The target is the bacterial biotin carboxyl carrier protein of acetyl-CoA carboxylase, with the sequence: MDIRKIKKLIEMLEASGIAELEITEGEESVRISRYGQTPPMPAMPYPPQAYNLAPPPAASAPAAEAAPASKPAPDGKIIRSPMVGTFYNAPAPDADPFVKLGDDIKAGDTVCIIEAMKMFNRIEADFGGKIVEILVENGQPVEYDEPLFVVK

The starting binder is a nanobody, numbered sequentially along its chain: QVQLQESGGGLVQAGGSLRLSCAASGRISVVYLMGWYRQAPGKERELVATINSYGNTDYADSVRGRFTIARDNAKNTVYLQMNSLNPEDTAVYYCNAAAWDSSSRTFDEYWGQGTQVTVSS

Co-folded model of the target and the binder:
């Protein structure tokens, strides 16, 4: 395990806001944690009580009403941003987009670029299918894990 | 296929300057990233400088402030202006490019044959 790789992992951990990172390489593993135990605890299953809690004040207009609890999961797979940054849909400012609505893609296809800290990161699809929705626009800021594309 | 043609290498005295050029030709839709690597005898090939289609540049620490990378997108050509050269800069300099292939939806990587730069003391 190279100390330079470990240092880079620590920097990525700090930049991404992740509380814990563990990497296994062959028979070696490195675990880096900013807070020891993970608070909050992401793996805890809880009863479905999102609808009974700090009650929606006037359950009229807020998120509780705008079909949020009843919106079905999208029919398909979602390509999400691996980082905070700015979404770009093309390999150059004047070029055609990487993908368009209705395009068939394969795992390994480049679908967008996310610019973070003046670095342009190419985002590849992990799976294949047809682009049925594009959820962001060129130049739009995106957050970690923000949905970008819906693929069926 | 893309072909990369380097030029501009040669022999120069320490403190001198050279300008390398690398032109991409062939069947290309968009060249996203172009750059220069170098390999001195007995050493591994190392990054010198890159520039992407959005104009962002990156430099190795050993050349920052002395070398300047620029590109002419209309000609698909990248330039490396090398100033204040010292003997440690002696190496074969290789052009590198990543070109977008819309049919495969991937980036393909290409390398030039290299051009020798020799800096005498």
């Amino acid at each position: 395990m190279d100390i330079r790789k470990i240092k880079k992992l620590i920097e990525m951990l700090e930049a991404s806001g992740i509380a814990e990172l563990e990497i296994t390489e062959g028979e070696e593993s490195v675990r880096i944690s900013r807070y020891g135990q993970t608070p909050p605890m992401p793996a805890m299953p809880y009863p479905p009580q999102a609808y009974n809690l700090a009650p929606p004040p006037a359950a009229s207009a807020p998120a509780a009403e705008a079909a949020p609890a009843s919106k079905p999961a999208p029919d398909g797979k979602i390509i999400r941003s691996p980082m905070v940054g700015t979404f770009y849909n093309a390999p150059a400012p004047d070029a055609d987009p990487f993908v368009k609505l209705g395009d068939d893609i394969k795992a390994g296809d480049t679908v967008c670029i996310i610019e973070a800290m003046k670095m342009f990161n190419r985002i590849e699809a992990d799976f294949g299918g047809k682009i049925v929705e594009i959820l962001v626009e060129n130049g739009q800021p995106v957050e970690y894990d923000e949905p970008l594309f819906v693929v069926k | 296929q893309v072909q990369l043609q380097e030029s501009g290498g040669g022999l120069v005295q320490a403190g001198g300057s050279l300008r390398l050029s690398c032109a991409a030709s062939g069947r290309i839709s968009v060249v996203y990233l172009m750059g220069w690597y170098r390999q001195a005898p007995g050493k591994e090939r190392e990054l010198v400088a890159t520039i992407n289609s959005y104009g962002n540049t990156d430099y190795a620490d050993s050349v920052r402030g002395r070398f300047t990378i620029a590109r002419d997108n209309a000609k698909n050509t990248v330039y490396l202006q090398m100033n204040s050269l010292n003997p440690e800069d002696t190496a074969v300099y290789y052009c590198n490019a990543a070109a977008w292939d819309s049919s495969s939806r991937t980036f393909d990587e290409y390398w030039g044959q290299g051009t020798q730069v020799t800096v005498s003391s």

All structures described here, and the effects attributed to each substitution, are computed rather than measured.

The first mutant changes binder Tyr32, a CDR1 residue that rests against target Ile113, to Gly. Introduced into this binder, the substitution is a large setback for predicted binding. No reliable complex is modelled, which suggests that the interface depends on the ring's packing, or that glycine leaves the loop too flexible. The starting design remains the running best.

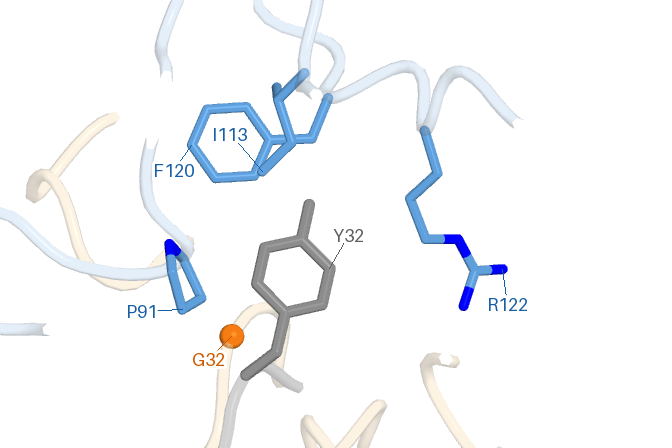
Binder Tyr32 to Gly, with the old side chain in gray, the new residue in orange, and target Pro91, Ile113, Phe120 and Arg122 in blue. Throughout, dashed lines are the polar contacts of just the one model drawn; the text counts only contacts that most of the models share.

The next mutant changes the same Tyr32 to Pro, again replacing the ring that meets target Ile113. This is best regarded as a downgrade to predicted binding, and tyrosine stays. The binder again cannot be placed with confidence. Since a rigid residue fares poorly as well as a flexible one, the missing tyrosine side chain is the likelier common cause.

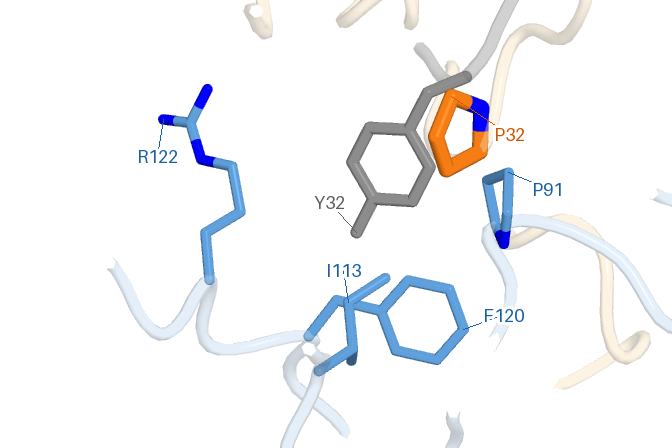
Binder Tyr32 to Pro, beside target Pro91, Ile113, Phe120 and Arg122.

In CDR3, Phe107 to Leu replaces a ring that lies against target Phe98, Thr110 and Arg122. The computed verdict is strongly beneficial, and the mutant becomes the running best. The binder shifts, with Leu107 contacting target Ile113 and Arg122 and hydrogen bonding to the latter through its own backbone. Binder Tyr32 and Asn52 gain hydrogen bonds to target Glu115, and binder Leu33 reaches target Phe120, although some packing on target Pro91 and Asp103 is lost. The smaller hydrophobic side chain probably lets all three loops settle into a better fit.

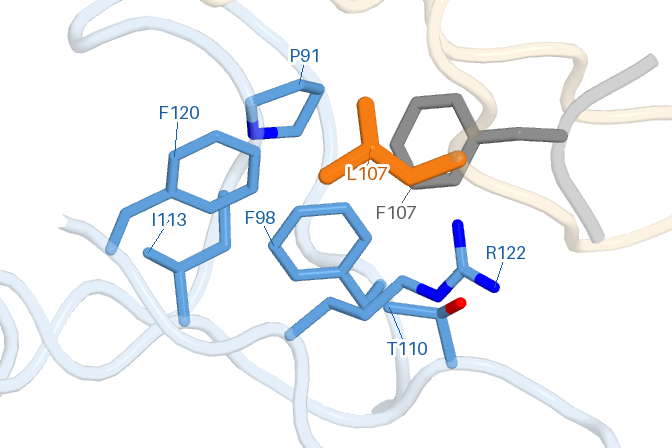
Binder Phe107 to Leu, among target Pro91, Phe98, Thr110, Ile113, Phe120 and Arg122.

Tyr54 to His in CDR2 is then paired with Arg105 to Pro in CDR3. The tyrosine contacts target Tyr88, Ala92 and Pro93, and hydrogen bonds to Asn138 and the Ala90 backbone. The arginine forms salt bridges with target Asp103 and Asp109, bonds to the Asp104 backbone, and pairs its main chain with that of Thr110. Together the substitutions are predicted to strongly disfavor complex formation, and neither is kept. No dependable binding mode emerges. Proline has neither a charge nor a backbone amide hydrogen, a plausible cause, but its effect cannot be separated from the histidine's.

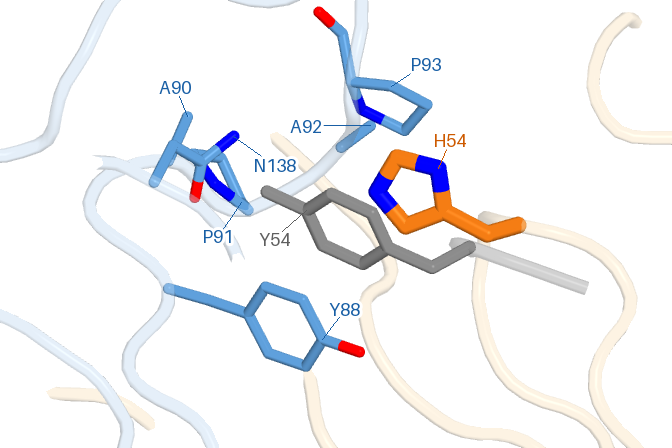
Binder Tyr54 to His, overlaid on the earlier design's pose, near target Tyr88, Ala90, Ala92, Pro93 and Asn138.

Another mutant combines Tyr54 to Phe, which removes the hydroxyl from that same ring, with Tyr59 to Pro, at a CDR2 position that only grazes target Lys118. This is one to drop, as it is predicted to bind worse. Phe54 still meets target Tyr88, Ala92 and Pro93 but loses the hydrogen bonds, Pro59 makes no lasting contact, and binder Asn56 loses its bond to target Tyr88. Either the missing hydroxyl or backbone strain from proline could be responsible.

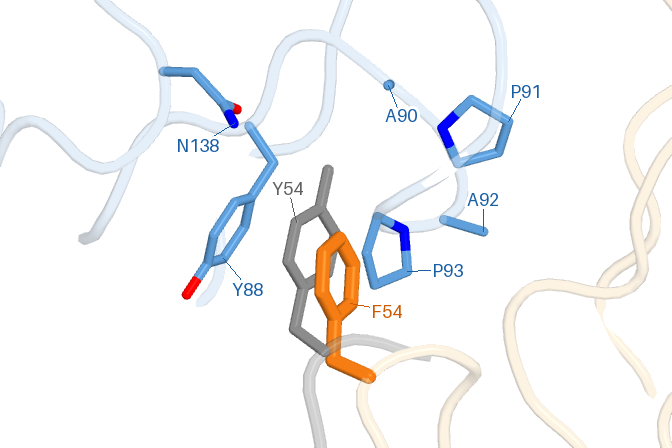
Binder Tyr54 to Phe, with target Tyr88, Ala90, Ala92, Pro93 and Asn138.

Asp58 to Asn neutralizes a CDR2 residue that lies against target Lys118 and forms a salt bridge with it. In this binder, the substitution is a neutral change for predicted binding, and Asp58 is retained. Asn58 still touches the lysine and adds a hydrogen bond to the backbone of target Met117. The new bond may offset the lost salt bridge, or the charge pair may contribute little.

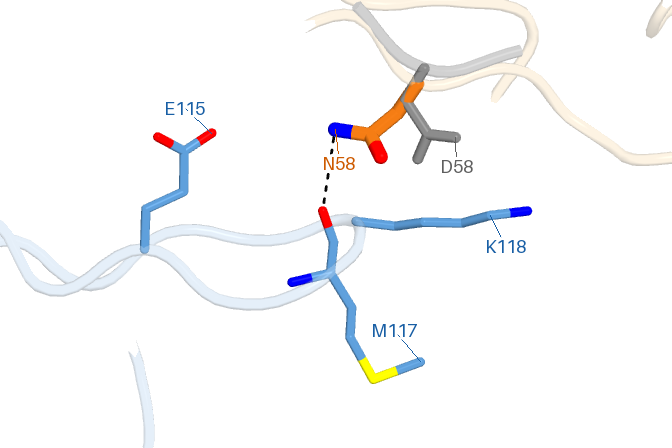
Binder Asp58 to Asn, next to target Glu115, Met117 and Lys118.

Leu33 to Gln in CDR1 comes together with Trp100 to Tyr in CDR3. The leucine contacts target Phe120, while the tryptophan spans target Pro91, Phe98 and Thr110. The pair can be considered an upgrade to predicted binding, and both enter the running best. Gln33 stays against Phe120, and Tyr100 keeps Pro91 and Phe98 while releasing Thr110. Binder Tyr32 now reaches target Pro91, and binder Tyr54 gives up its bond to target Asn138. A smaller aromatic ring may fit this nonpolar patch more easily, though neither substitution can be credited alone.

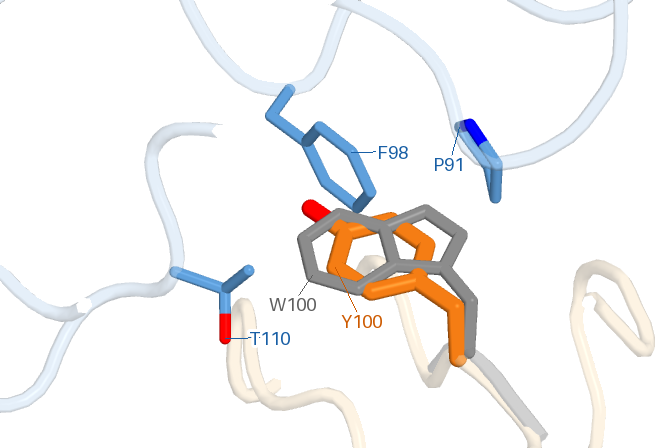
Binder Trp100 to Tyr, with target Pro91, Phe98 and Thr110.

In CDR2, Ser53 to Phe is combined with Tyr59 to Arg. The serine hydrogen bonds to the backbone of target Pro91 and touches Ala92, whereas the tyrosine only brushes target Lys118. The predicted verdict is strongly detrimental, leaving the running best unchanged. Phe53 lies against target Ala92 and Pro93 without the hydrogen bond, Arg59 finds no stable partner, and binder Asn56 switches from target Tyr88 to Glu115. Added bulk may be a poor substitute for a close polar contact with the backbone, although Arg59 could also contribute.

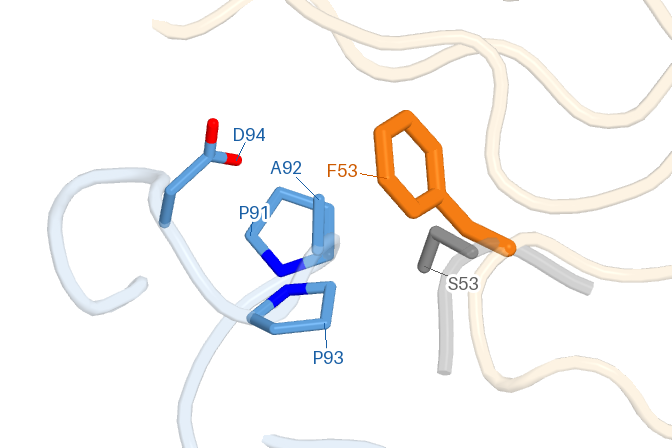
Binder Ser53 to Phe, beside target Pro91, Ala92, Pro93 and Asp94.

A triple mutant changes binder Asn56 to Lys, Asp58 to Tyr and Arg105 to Tyr. Asn56 hydrogen bonds to target Tyr88, Asp58 pairs with target Lys118, and Arg105 engages target Asp103, Asp109 and nearby backbone groups. The combination is predicted to disfavor complex formation and is set aside. The binder moves, Lys56 scarcely reaches Tyr88, and binder Asn52 loses its bond to target Glu115. The new tyrosines still contact target Lys118 and Asp109, and the main-chain bond to target Thr110 survives, but the salt bridges are gone. Because neutralizing Asp58 is tolerated, the arginine's charge seems the more costly one to lose.

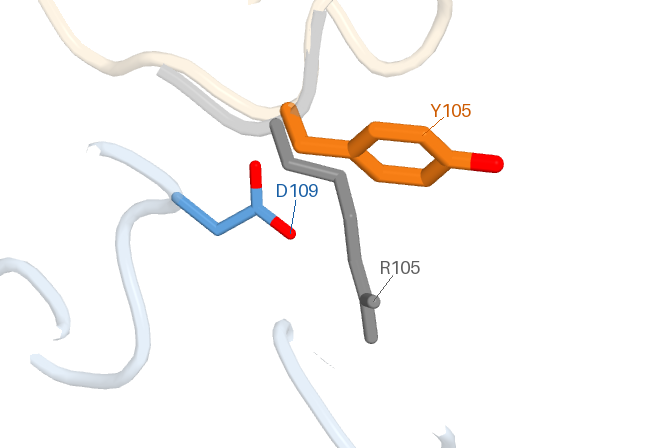
Binder Arg105 to Tyr near target Asp109, with the old binder overlaid on the new pose.

Ser53 to Trp with Tyr59 to His again replaces the serine bonded to target Pro91 and the tyrosine at the edge of target Lys118. This mutant is dropped, being predicted to bind far worse. Trp53 contacts target Ala92 and Pro93 but lacks the backbone bond, and His59 remains marginal. Binder Asn56 loses its bond to target Tyr88, and binder Asp108 approaches the like charge of target Glu124. The parallel with Phe53 suggests that position 53 suits a small polar residue, although both mutants also lack Tyr59.

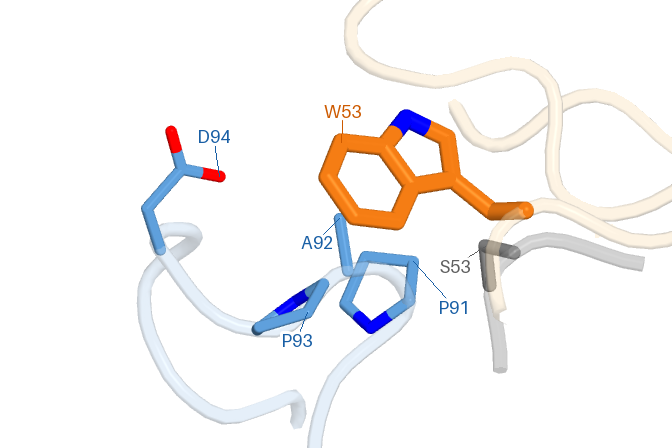
Binder Ser53 to Trp, beside target Pro91, Ala92, Pro93 and Asp94.

Asn52 to Arg in CDR2 is next joined by Ala98 to His and Thr106 to Lys in CDR3. The asparagine hydrogen bonds to target Glu115, the alanine contacts target Phe120, and the threonine skims target Gly108 and Thr110. Introduced together, the substitutions are an improvement for predicted binding, and all are carried forward. Arg52 forms a salt bridge with target Glu115, lies along Met119 and Phe120, and bonds to the backbones of Ala116, Lys118 and Met119. His98 keeps the Phe120 contact, and Lys106 bonds to the backbone of target Gly108. Binder Asn56 trades target Tyr88 for the Met117 backbone, while binder Tyr32 leaves target Pro91. Arginine's reach and hydrogen-bond donors appear well matched to an acidic side chain beside backbone carbonyls, but its share of the gain is not isolated.

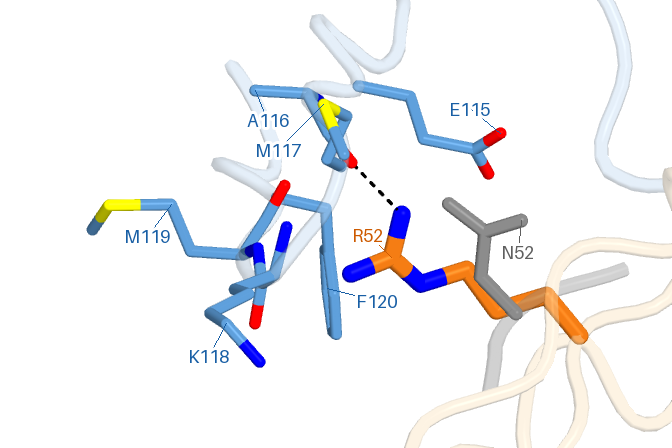
Binder Asn52 to Arg, with the target segment from Glu115 to Phe120.

Binder Tyr54 to Val is paired with Ser104 to Arg. The tyrosine now contacts target Tyr88, Ala90, Ala92 and Pro93 and bonds to the backbone of both alanines, while the CDR3 serine hardly meets target Asp109. The pair amounts to a downgrade in predicted binding and is not adopted. Val54 reaches only Pro93, and Arg104 stays peripheral. Binder Gln33 loses target Phe120 and binder Arg52 loses part of its network. New CDR3 contacts, including a salt bridge from binder Lys106 to target Glu124, apparently fail to compensate. Valine is probably too short to cover this surface.

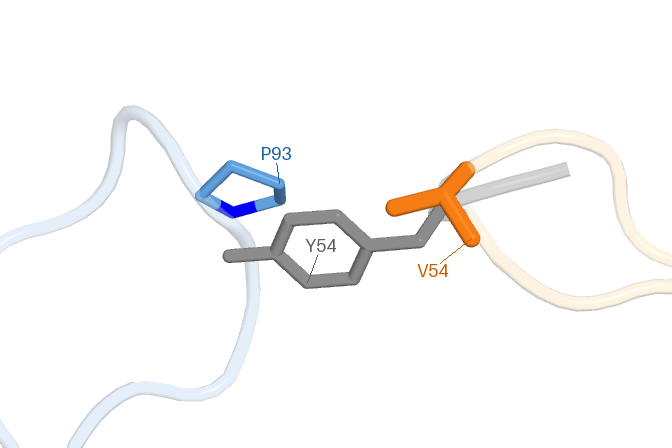
Binder Tyr54 to Val near target Pro93, with the old binder overlaid on the new pose.

Binder Lys106 to Tyr replaces the residue that rests on target Gly108 and bonds to its backbone. The computed verdict is strongly detrimental, so lysine stays. No trustworthy complex is obtained, leaving no contacts to explain the result. Since threonine and lysine are both accommodated here, a broad, rigid ring may simply not fit beside this target loop.

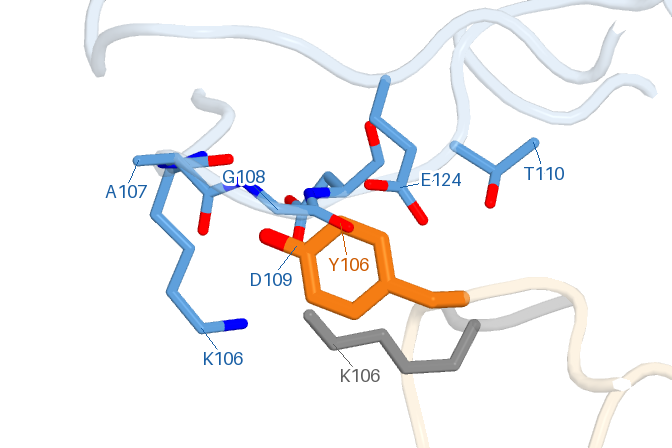
Binder Lys106 to Tyr, overlaid on the earlier design's pose, near target Ala107, Gly108, Asp109, Thr110 and Glu124.

Another mutant changes binder Tyr32 to Leu, Gln33 to Glu and Tyr54 to Phe. Tyr32 contacts target Ile113 and Phe120 and bonds to Glu115, Gln33 also touches Phe120, and Tyr54 bonds to the target backbone at Ala90 and Ala92. The set is expected to strongly disfavor complex formation, and the running best stands. Packing is largely preserved and even extends to target Pro91, but the tyrosines' hydrogen bonds vanish, and binder Arg52 loses its bonds to target Ala116 and Met119. Nonpolar contact seemingly cannot replace these polar links, and the added negative charge may also be unwelcome on this acidic surface.

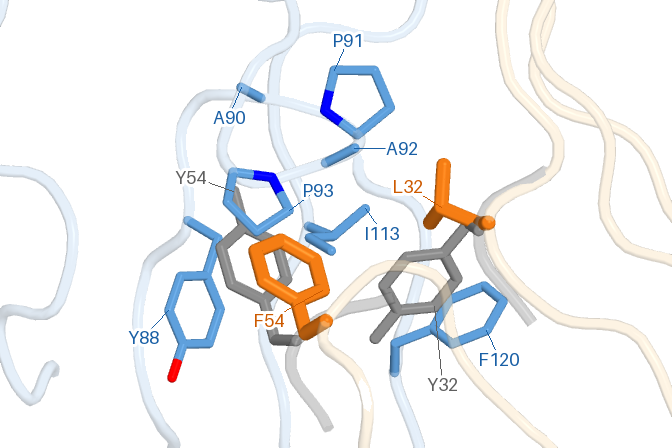
Binder Tyr54 to Phe and Tyr32 to Leu, with target Tyr88, Ala90, Pro91, Ala92, Pro93, Ile113 and Phe120.

Binder Tyr32 to Leu is also combined with Arg52 to Trp, replacing residues that both engage target Glu115 and Phe120. This mutant is one to discard, with weaker predicted binding. Leu32 contacts target Pro91, Ile113 and Phe120, and Trp52 lies against target Tyr88, Glu115 and Phe120, but neither bonds to the glutamate. The arginine's bonds to the target backbone disappear, as does that of binder Asn56. Covering a carboxylate while removing its polar partners is a likely source of the penalty.

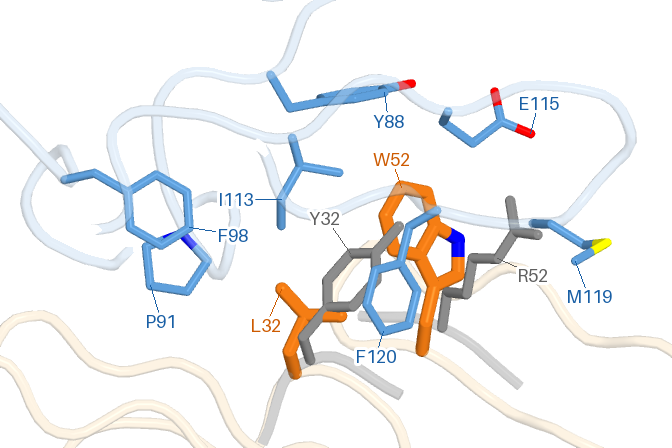
Binder Arg52 to Trp and Tyr32 to Leu, with target Tyr88, Pro91, Ile113, Glu115, Met119 and Phe120.

The best design overall carries Leu33 to Gln, Asn52 to Arg, Ala98 to His, Trp100 to Tyr, Thr106 to Lys and Phe107 to Leu. Its interface is modelled with confidence, and it is predicted to bind far better than the starting nanobody. Its sequence is: QVQLQESGGGLVQAGGSLRLSCAASGRISVVYQMGWYRQAPGKERELVATIRSYGNTDYADSVRGRFTIARDNAKNTVYLQMNSLNPEDTAVYYCNAHAYDSSSRKLDEYWGQGTQVTVSS

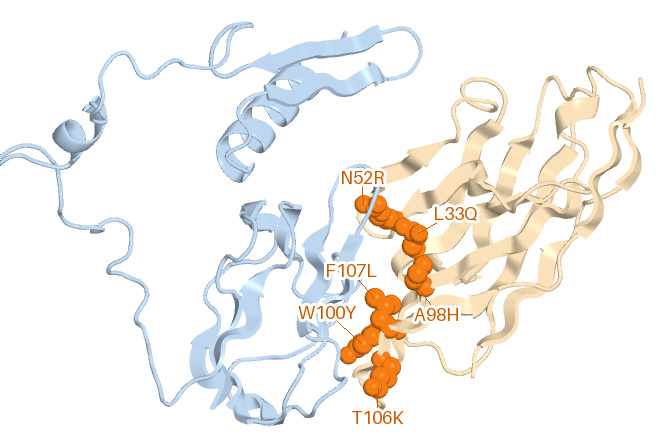
The final complex, with the target in pale blue, the binder in pale orange, and side chains that differ from the start as orange spheres.

The predictions favor a binder that covers the target's nonpolar residues while satisfying the acidic groups and exposed backbone around them. Leucine rather than phenylalanine at binder position 107, against target Ile113 and Arg122, is the one gain traced to a single substitution. Binder Tyr32 joins packing on Ile113 and Phe120 to a hydrogen bond with target Glu115, and binder Lys106, beside target Gly108, is much preferred to tyrosine.

The remaining preferences rest on combined substitutions. They point to arginine at binder position 52 for target Glu115 and the adjoining loop, and at position 105 for target Asp103 and Asp109. A small hydroxyl at position 53 and tyrosine at 54 suit the target backbone from Ala90 to Pro93, while binder Tyr100 covers target Pro91 and Phe98, and binder Gln33 and His98 meet target Phe120. The changes to avoid are large aromatic residues at binder positions 53 and 106, proline at the loop positions tried, and the exchange of these arginines and hydrogen-bonding tyrosines for side chains that offer only packing.